# Reshaping a minibinder against a carboxymuconolactone decarboxylase family protein

Target, a carboxymuconolactone decarboxylase family protein from Actinomycetes: MARIPYPDVDRLPEHARVALGKMAAPLNLMRMCAHAPMLVKPLLSLSTTLLTRLALSARHRELLILRVARNTGCEYLHAQHRTMALALGLDEDEVDAAWRGQVPHEAFDDVENALLEAADALHRAAAAPPELVGFLDLRLGHERAVEVLVVVGHYRMLAGVLTSLAVDVDPQGEKFVALSGGRRPVAVGDEEAR

Starting binder, 81 residues in three helices: SEEEEIEKALEELKETVEAATEHVENPELDPDSDDYEDDLAEYTKKVADLTKKLFKKGVKLTKREIGLIIFLLFGYGSGMV

The site took in the target's stretch from Lys22 to Leu27, the region from Lys41 to Arg53, a helix bearing Gln80, Thr83 and Met84, and the segment around Phe176. All structures and effects on binding here came from computational prediction, and none was measured.

## The binder's loops and third helix

The first variant combined His23Asp, Asn26Trp and Met80Asp. At the end of the binder's first helix, His23 only grazed target Arg53, while Asn26 in the next loop hydrogen-bonded to that arginine through its backbone. Met80, in the binder's tail, rested against target Thr48. Predicted affinity worsened, and the starting design stayed the running best. The variant had no reliable placement on the target, so its contacts could not be read. A charge near Thr48 or a bulky ring in the loop may have been costly, but neither was tested alone.

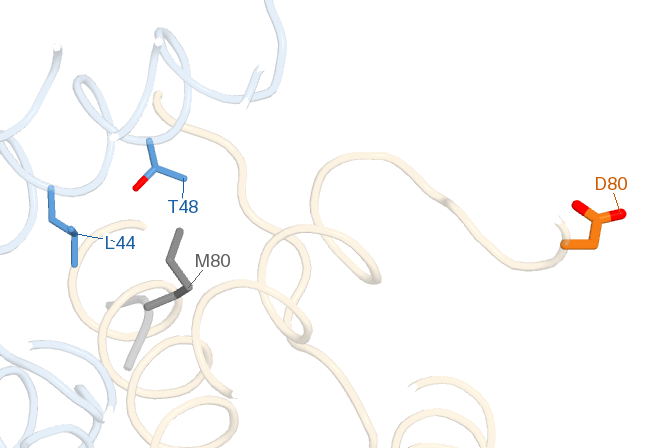
Met80Asp near target Leu44 and Thr48, with the variant laid onto the earlier pose, the old side chain gray, the new one orange and target residues blue. In every panel, a dashed line is a polar contact in that particular model; the text counts only contacts that most of the models share.

Next came Pro31Ile and Thr62Ser, both in binder loops. Pro31 lay against target Arg53, and Thr62 had no lasting contact. Together the replacements strengthened predicted binding, and both were carried forward. Ile31 settled against target Thr48 and Thr49, while Ser62 stayed clear of the target. A branched hydrophobic side chain suits threonine methyl groups, making Ile31 the likelier contributor, though the pair was never separated.

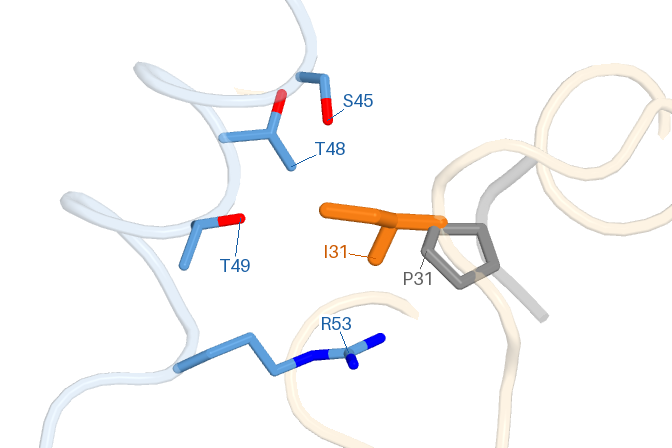
Pro31Ile with target Ser45, Thr48, Thr49 and Arg53.

Ala41Val and Phe74Leu altered the binder's second and third helices. Ala41 brushed target Lys22, and the Phe74 ring sat among target Leu27, Gln172 and Phe176. Versus the running best, this variant was predicted to be the weaker binder and was dropped. Its position on the target was too uncertain to interpret. Leucine may have filled the ring's space poorly, or valine, which favors helices less than alanine, may have disturbed the second helix.

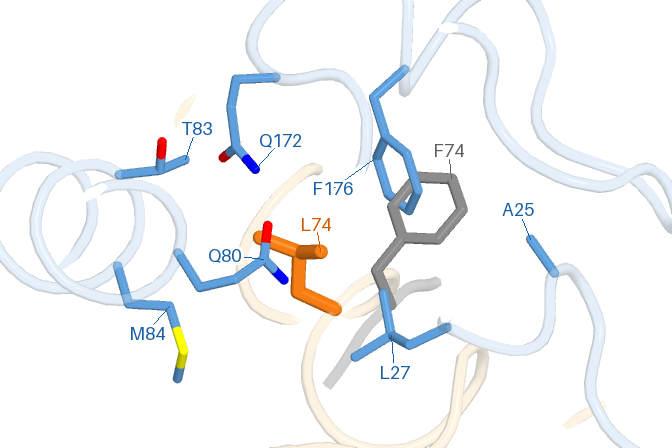
Phe74Leu with target Leu27, Gln80, Met84, Gln172 and Phe176.

Another variant paired Glu65Val in the third helix with Ser78Leu in the tail. Glu65 had no regular partner, whereas Ser78 hydrogen-bonded to the backbone of target Ala25 and touched Leu27. Computed affinity fell, so neither was kept. Val65 remained out of contact, and Leu78 met target Leu27 and Met30 without the hydrogen bond. The binder shifted, losing the contact of its Glu37 with target Lys22 and the bond from its Val81 to target His81. Exposed backbone needs polar partners, which may explain why new hydrophobic contact did not compensate.

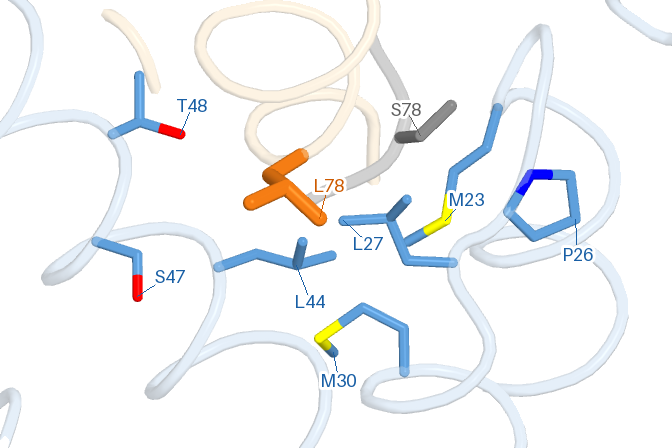
Ser78Leu with target Met23, Pro26, Leu27 and Met30.

Lys60Pro and Lys63Leu replaced binder lysines in the loop before the third helix and at that helix's start. Neither lysine held on to the target. The pair left predicted binding about as it was and was not adopted. Pro60 found no partner, Leu63 reached target Pro185 and Ala187, and binder Ile31 gained target Ser45. Leu63's partners lie toward the target's C-terminus, which may be too mobile to offer much.

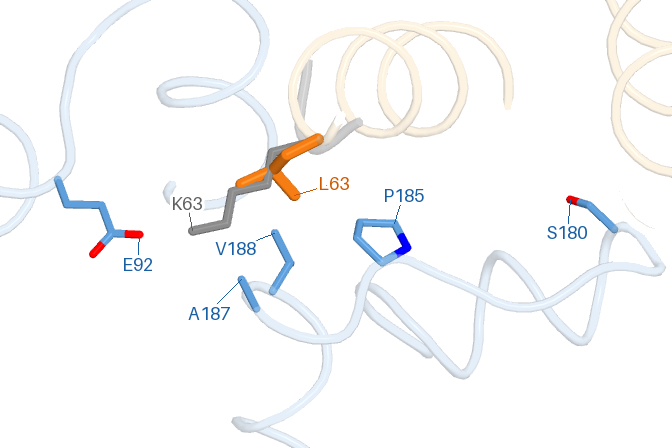
Lys63Leu with target Ser180, Pro185, Ala187 and Val188.

## From the target's Thr48–Arg53 ridge to its Ala25 loop

His23Thr and Val24Gln, at the end of the first helix, came with Gly75Ser in the third. Val24 leaned on target Thr52 and bonded to Arg53 through its backbone, while His23 and Gly75 had no consistent contacts. This variant was predicted to be the stronger binder and became the running best.

Gln24 kept the valine's contacts, and the Thr23 backbone now also bonded to target Arg53. Ser75 touched target Leu51 and made a backbone hydrogen bond to Thr48. The pose moved, bringing binder Ile31 against target Ser45 and Arg53, and binder Phe71 against Thr52. Binder Asp34 and Glu37 lost contacts with target Lys22, as Phe74 did with Phe176. A closer fit along the ridge plausibly outweighed these losses, but no single replacement could be credited.

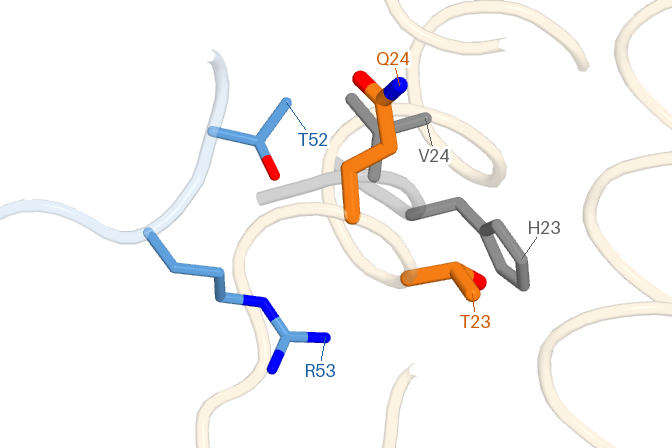
Val24Gln and His23Thr with target Thr52 and Arg53.

Tyr76Gln stood alone at the end of the third helix, where the tyrosine only skimmed target Lys22, Met23 and Leu44. Predicted affinity improved, and the replacement was kept. Gln76 made equally faint contact, with target Met23, Leu44 and Thr48. The contacts did not explain the gain, although a slimmer, flexible side chain may have been easier to accommodate than a poorly seated ring.

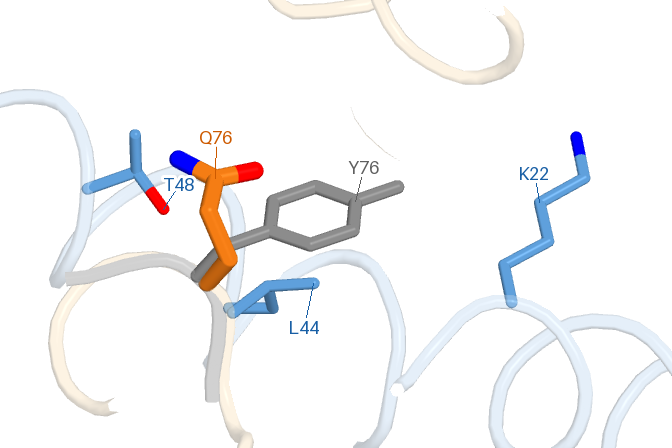
Tyr76Gln with target Lys22, Leu44 and Thr48.

Glu65Leu and Ser78Glu returned to the third helix and tail. Glu65 still had no partner, and Ser78 now hydrogen-bonded to the backbone of target Ala24. These replacements strengthened modelled binding, and both were retained. Leu65 stayed off the interface, but Glu78 lay along target Met23 and bonded to the backbone of both Ala24 and Ala25. Binder Phe55 gained target Lys175 and Phe74 gained Gln172, while binder Lys60 lost target Ser180. A carboxylate can accept hydrogen bonds from neighboring backbone amides, which the earlier Leu78 could not. That is a plausible reason for the difference, though position 65 changed both times.

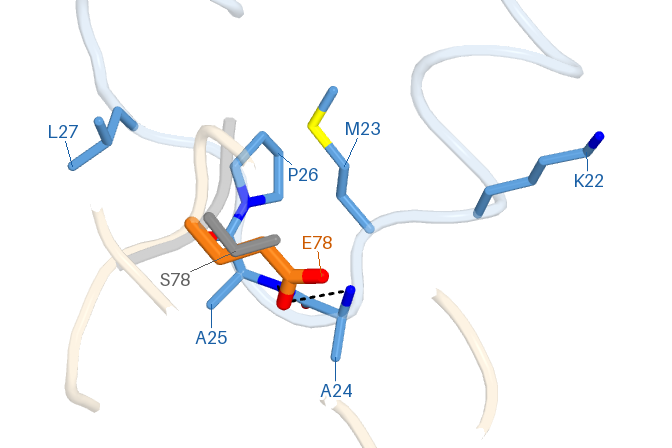
Ser78Glu with target Met23, Ala24, Ala25 and Leu27.

Phe71Leu altered a third-helix ring that spanned target Leu51, Thr52 and Met84. Against the running best, the variant was predicted to bind more weakly and was set aside. Leu71 kept Leu51 and Met84 but no longer reached Thr52. Binder Ile70 also lost target Thr83, and binder Thr51 and Phe55 lost target Phe176, although new contacts formed with target Ala178 and Leu179. The broad ring probably bridged the two target helices better than leucine could.

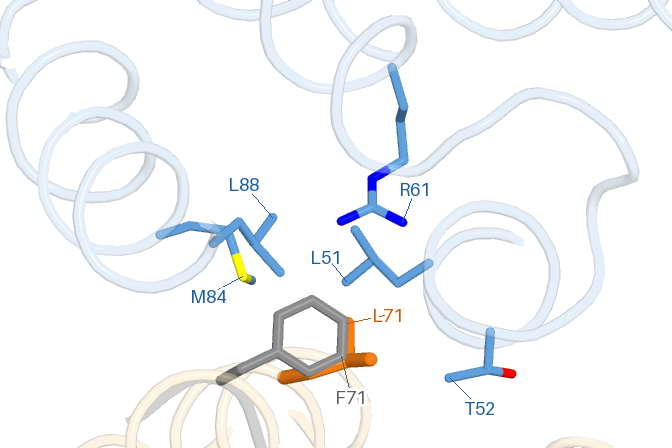
Phe71Leu with target Leu51, Thr52, Met84 and Leu88.

## The flanks at target Phe176, Lys22 and Arg53

Lys60Leu changed a binder loop residue that had no stable contact at this stage. Predicted affinity was roughly maintained, and the running best stood. Leu60 nestled against target Phe176, Val177 and Ala178, yet to no evident benefit. As with the earlier proline, the position seemed tolerant, perhaps because this part of the target rearranged readily between models.

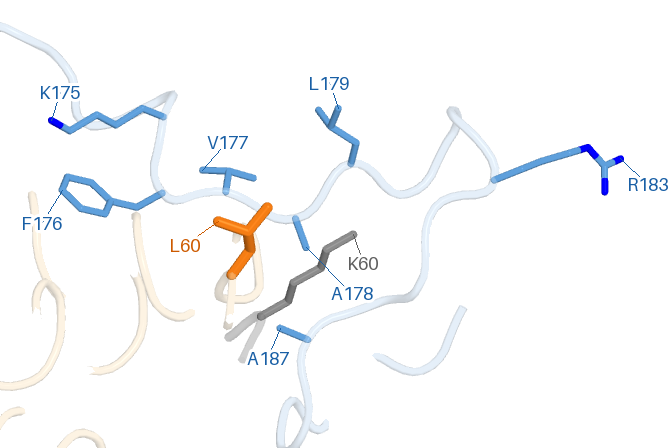
Lys60Leu with target Phe176, Val177, Ala178 and Leu179.

Glu37Asp shortened a second-helix side chain that formed salt bridges with target Lys22 and Lys41. It weakened computed binding and was not kept. Asp37 retained the bridge to Lys41 but merely touched Lys22. The pose shifted, and binder Thr51 and Phe55 lost their hold on target Lys175 or Phe176, while Ile31, Ile66 and Ile70 found new partners. With the charge unchanged, the likely problem was reach, since glutamate's extra methylene helped it span both lysines.

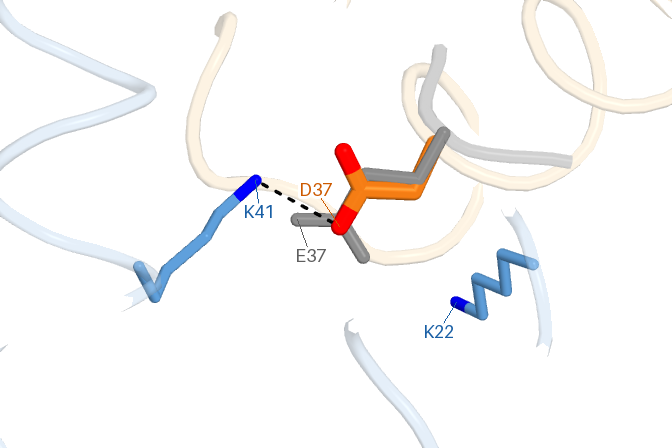
Glu37Asp with target Lys22 and Lys41.

Glu25Val changed the end of the first helix, where the glutamate made only glancing contact with target Thr52 and Arg53. The variant was predicted to bind about as well as the running best, which remained in place. Val25 was just as marginal. In the tail, binder Met80 gained target Gly173 and Val81 lost target Ala25. Despite the nearby arginine, the negative charge had apparently contributed little.

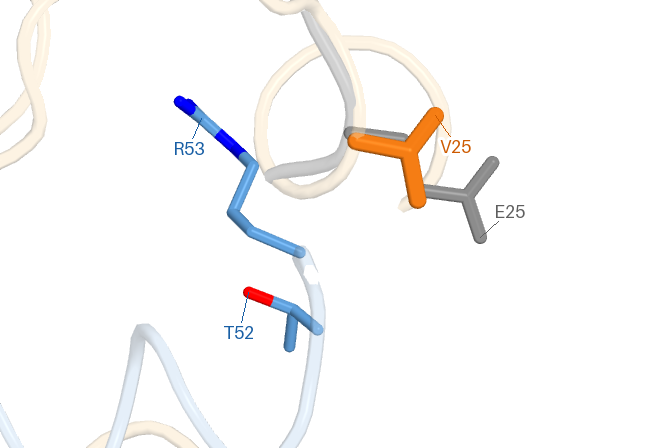
Glu25Val with target Thr52 and Arg53.

## The target's Met84 pocket and its surroundings

Leu61Ala accompanied Phe74Tyr. Loop residue Leu61 had no persistent partner, while Phe74 sat among target Leu27, Gln80, Met84 and Gln172. Modelled affinity held about level, and neither replacement was taken up. Tyr74 gave up Gln172, added target Leu51 and hydrogen-bonded to target His81. The Ala61 backbone bonded to that of target Phe176 and Ala178, and binder Ala41 lost target Lys22. The pocket appeared to accept either aromatic ring, and the new hydrogen bonds may only have repaid the cost of removing water from polar groups.

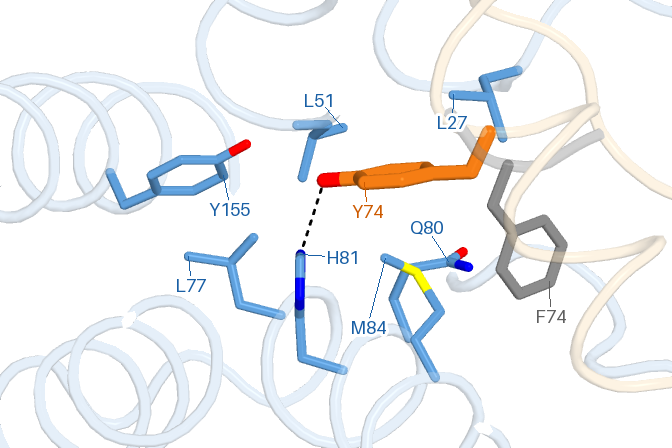
Phe74Tyr with target Leu27, Leu51, Gln80, His81 and Met84.

Gly77Met added a side chain at the start of the binder's tail, where the glycine backbone hydrogen-bonded to that of target Leu27. The replacement greatly weakened predicted binding and was discarded. Met77 instead paired with the backbone of target Ala24 and Ala25, and binder Glu78 took over the bond to Leu27. The binder moved, gaining contacts that included a salt bridge from its Asp34 to target Lys22. However, its Ala41, Thr51 and Phe55 lost target Lys22, Phe176 and Lys175, respectively. Glycine's small size and backbone freedom probably allowed a close fit that methionine forced out of register.

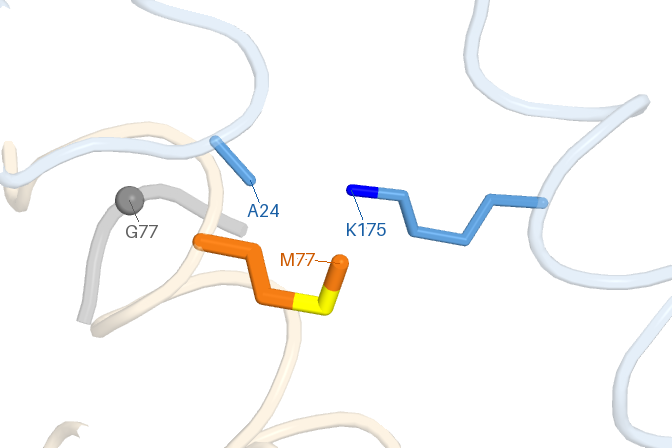
Gly77Met with target Ala24 and Lys175, the old binder laid onto the new pose.

Lys14Arg and Gln24Thr both lay in the first helix. Lys14 had no steady partner, while Gln24 rested on target Thr52 and bonded to Arg53 through its backbone. This variant was predicted to be about as good a binder as the running best and did not replace it. Arg14 scarcely reached target Gly189, and Thr24 kept both contacts while adding a backbone bond to Thr52. Binder Val59 gained target Pro185, and Phe71 lost Thr52. Valine, glutamine and threonine all preserved the same basic contacts at position 24, suggesting that backbone placement mattered more than the side chain.

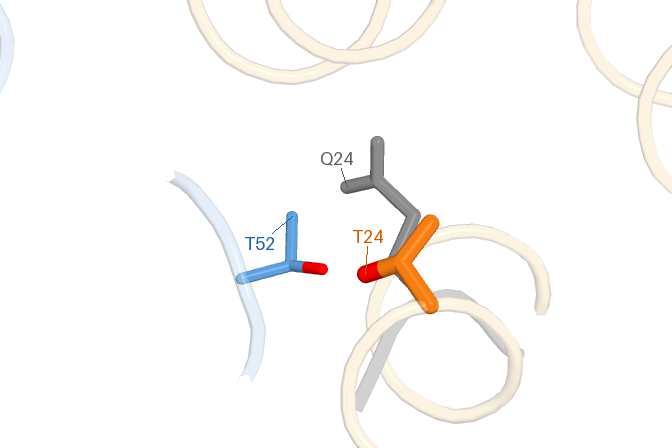
Gln24Thr with target Thr52.

## The whole interface

The best design overall carried His23Thr, Val24Gln, Pro31Ile, Thr62Ser, Glu65Leu, Gly75Ser, Tyr76Gln and Ser78Glu. It was predicted to bind far better than the starting design, with a confidently modelled interface.

Final binder: SEEEEIEKALEELKETVEAATETQENPELDIDSDDYEDDLAEYTKKVADLTKKLFKKGVKLSKRLIGLIIFLLFSQGEGMV

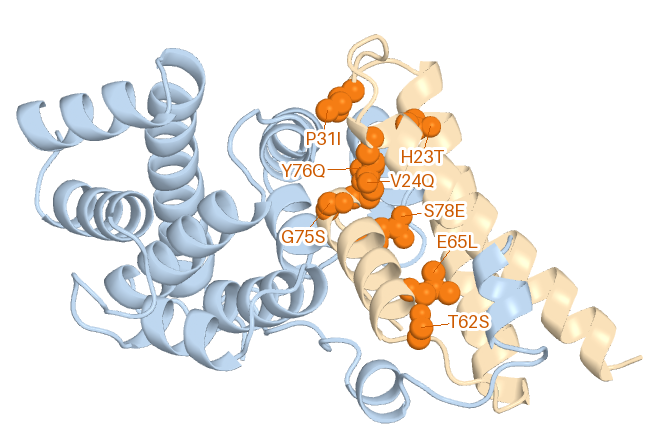
The final complex, with the target pale blue, the binder pale orange and the side chains that differ from the start as orange spheres.

The predictions favored aromatic rings in the binder's third helix: phenylalanine at 71 across target Leu51, Thr52 and Met84, and phenylalanine or tyrosine at 74 beside Leu27 and Gln80. They favored a long acidic side chain at 37 to span target Lys22 and Lys41. In the tail, they preferred glutamine to tyrosine just before it at 76, glycine at 77, and a hydrogen-bond acceptor such as glutamate at 78 facing the target's Ala24–Ala25 backbone.

Along the target's Thr48–Arg53 ridge, the favored design used a branched hydrophobic residue at 31, a small serine at 75 and backbone bonds from binder positions 24, 26 and 29 to Arg53. The evidence for positions 31, 74, 75 and 78 came only from combined replacements.

The predictions argued most strongly against bulk at binder position 77. They also disfavored shortening Glu37, shrinking the ring at 71 and, less certainly, leucine at 74 or 78. Extra hydrophobic contact from positions 60 and 63 brought no predicted gain.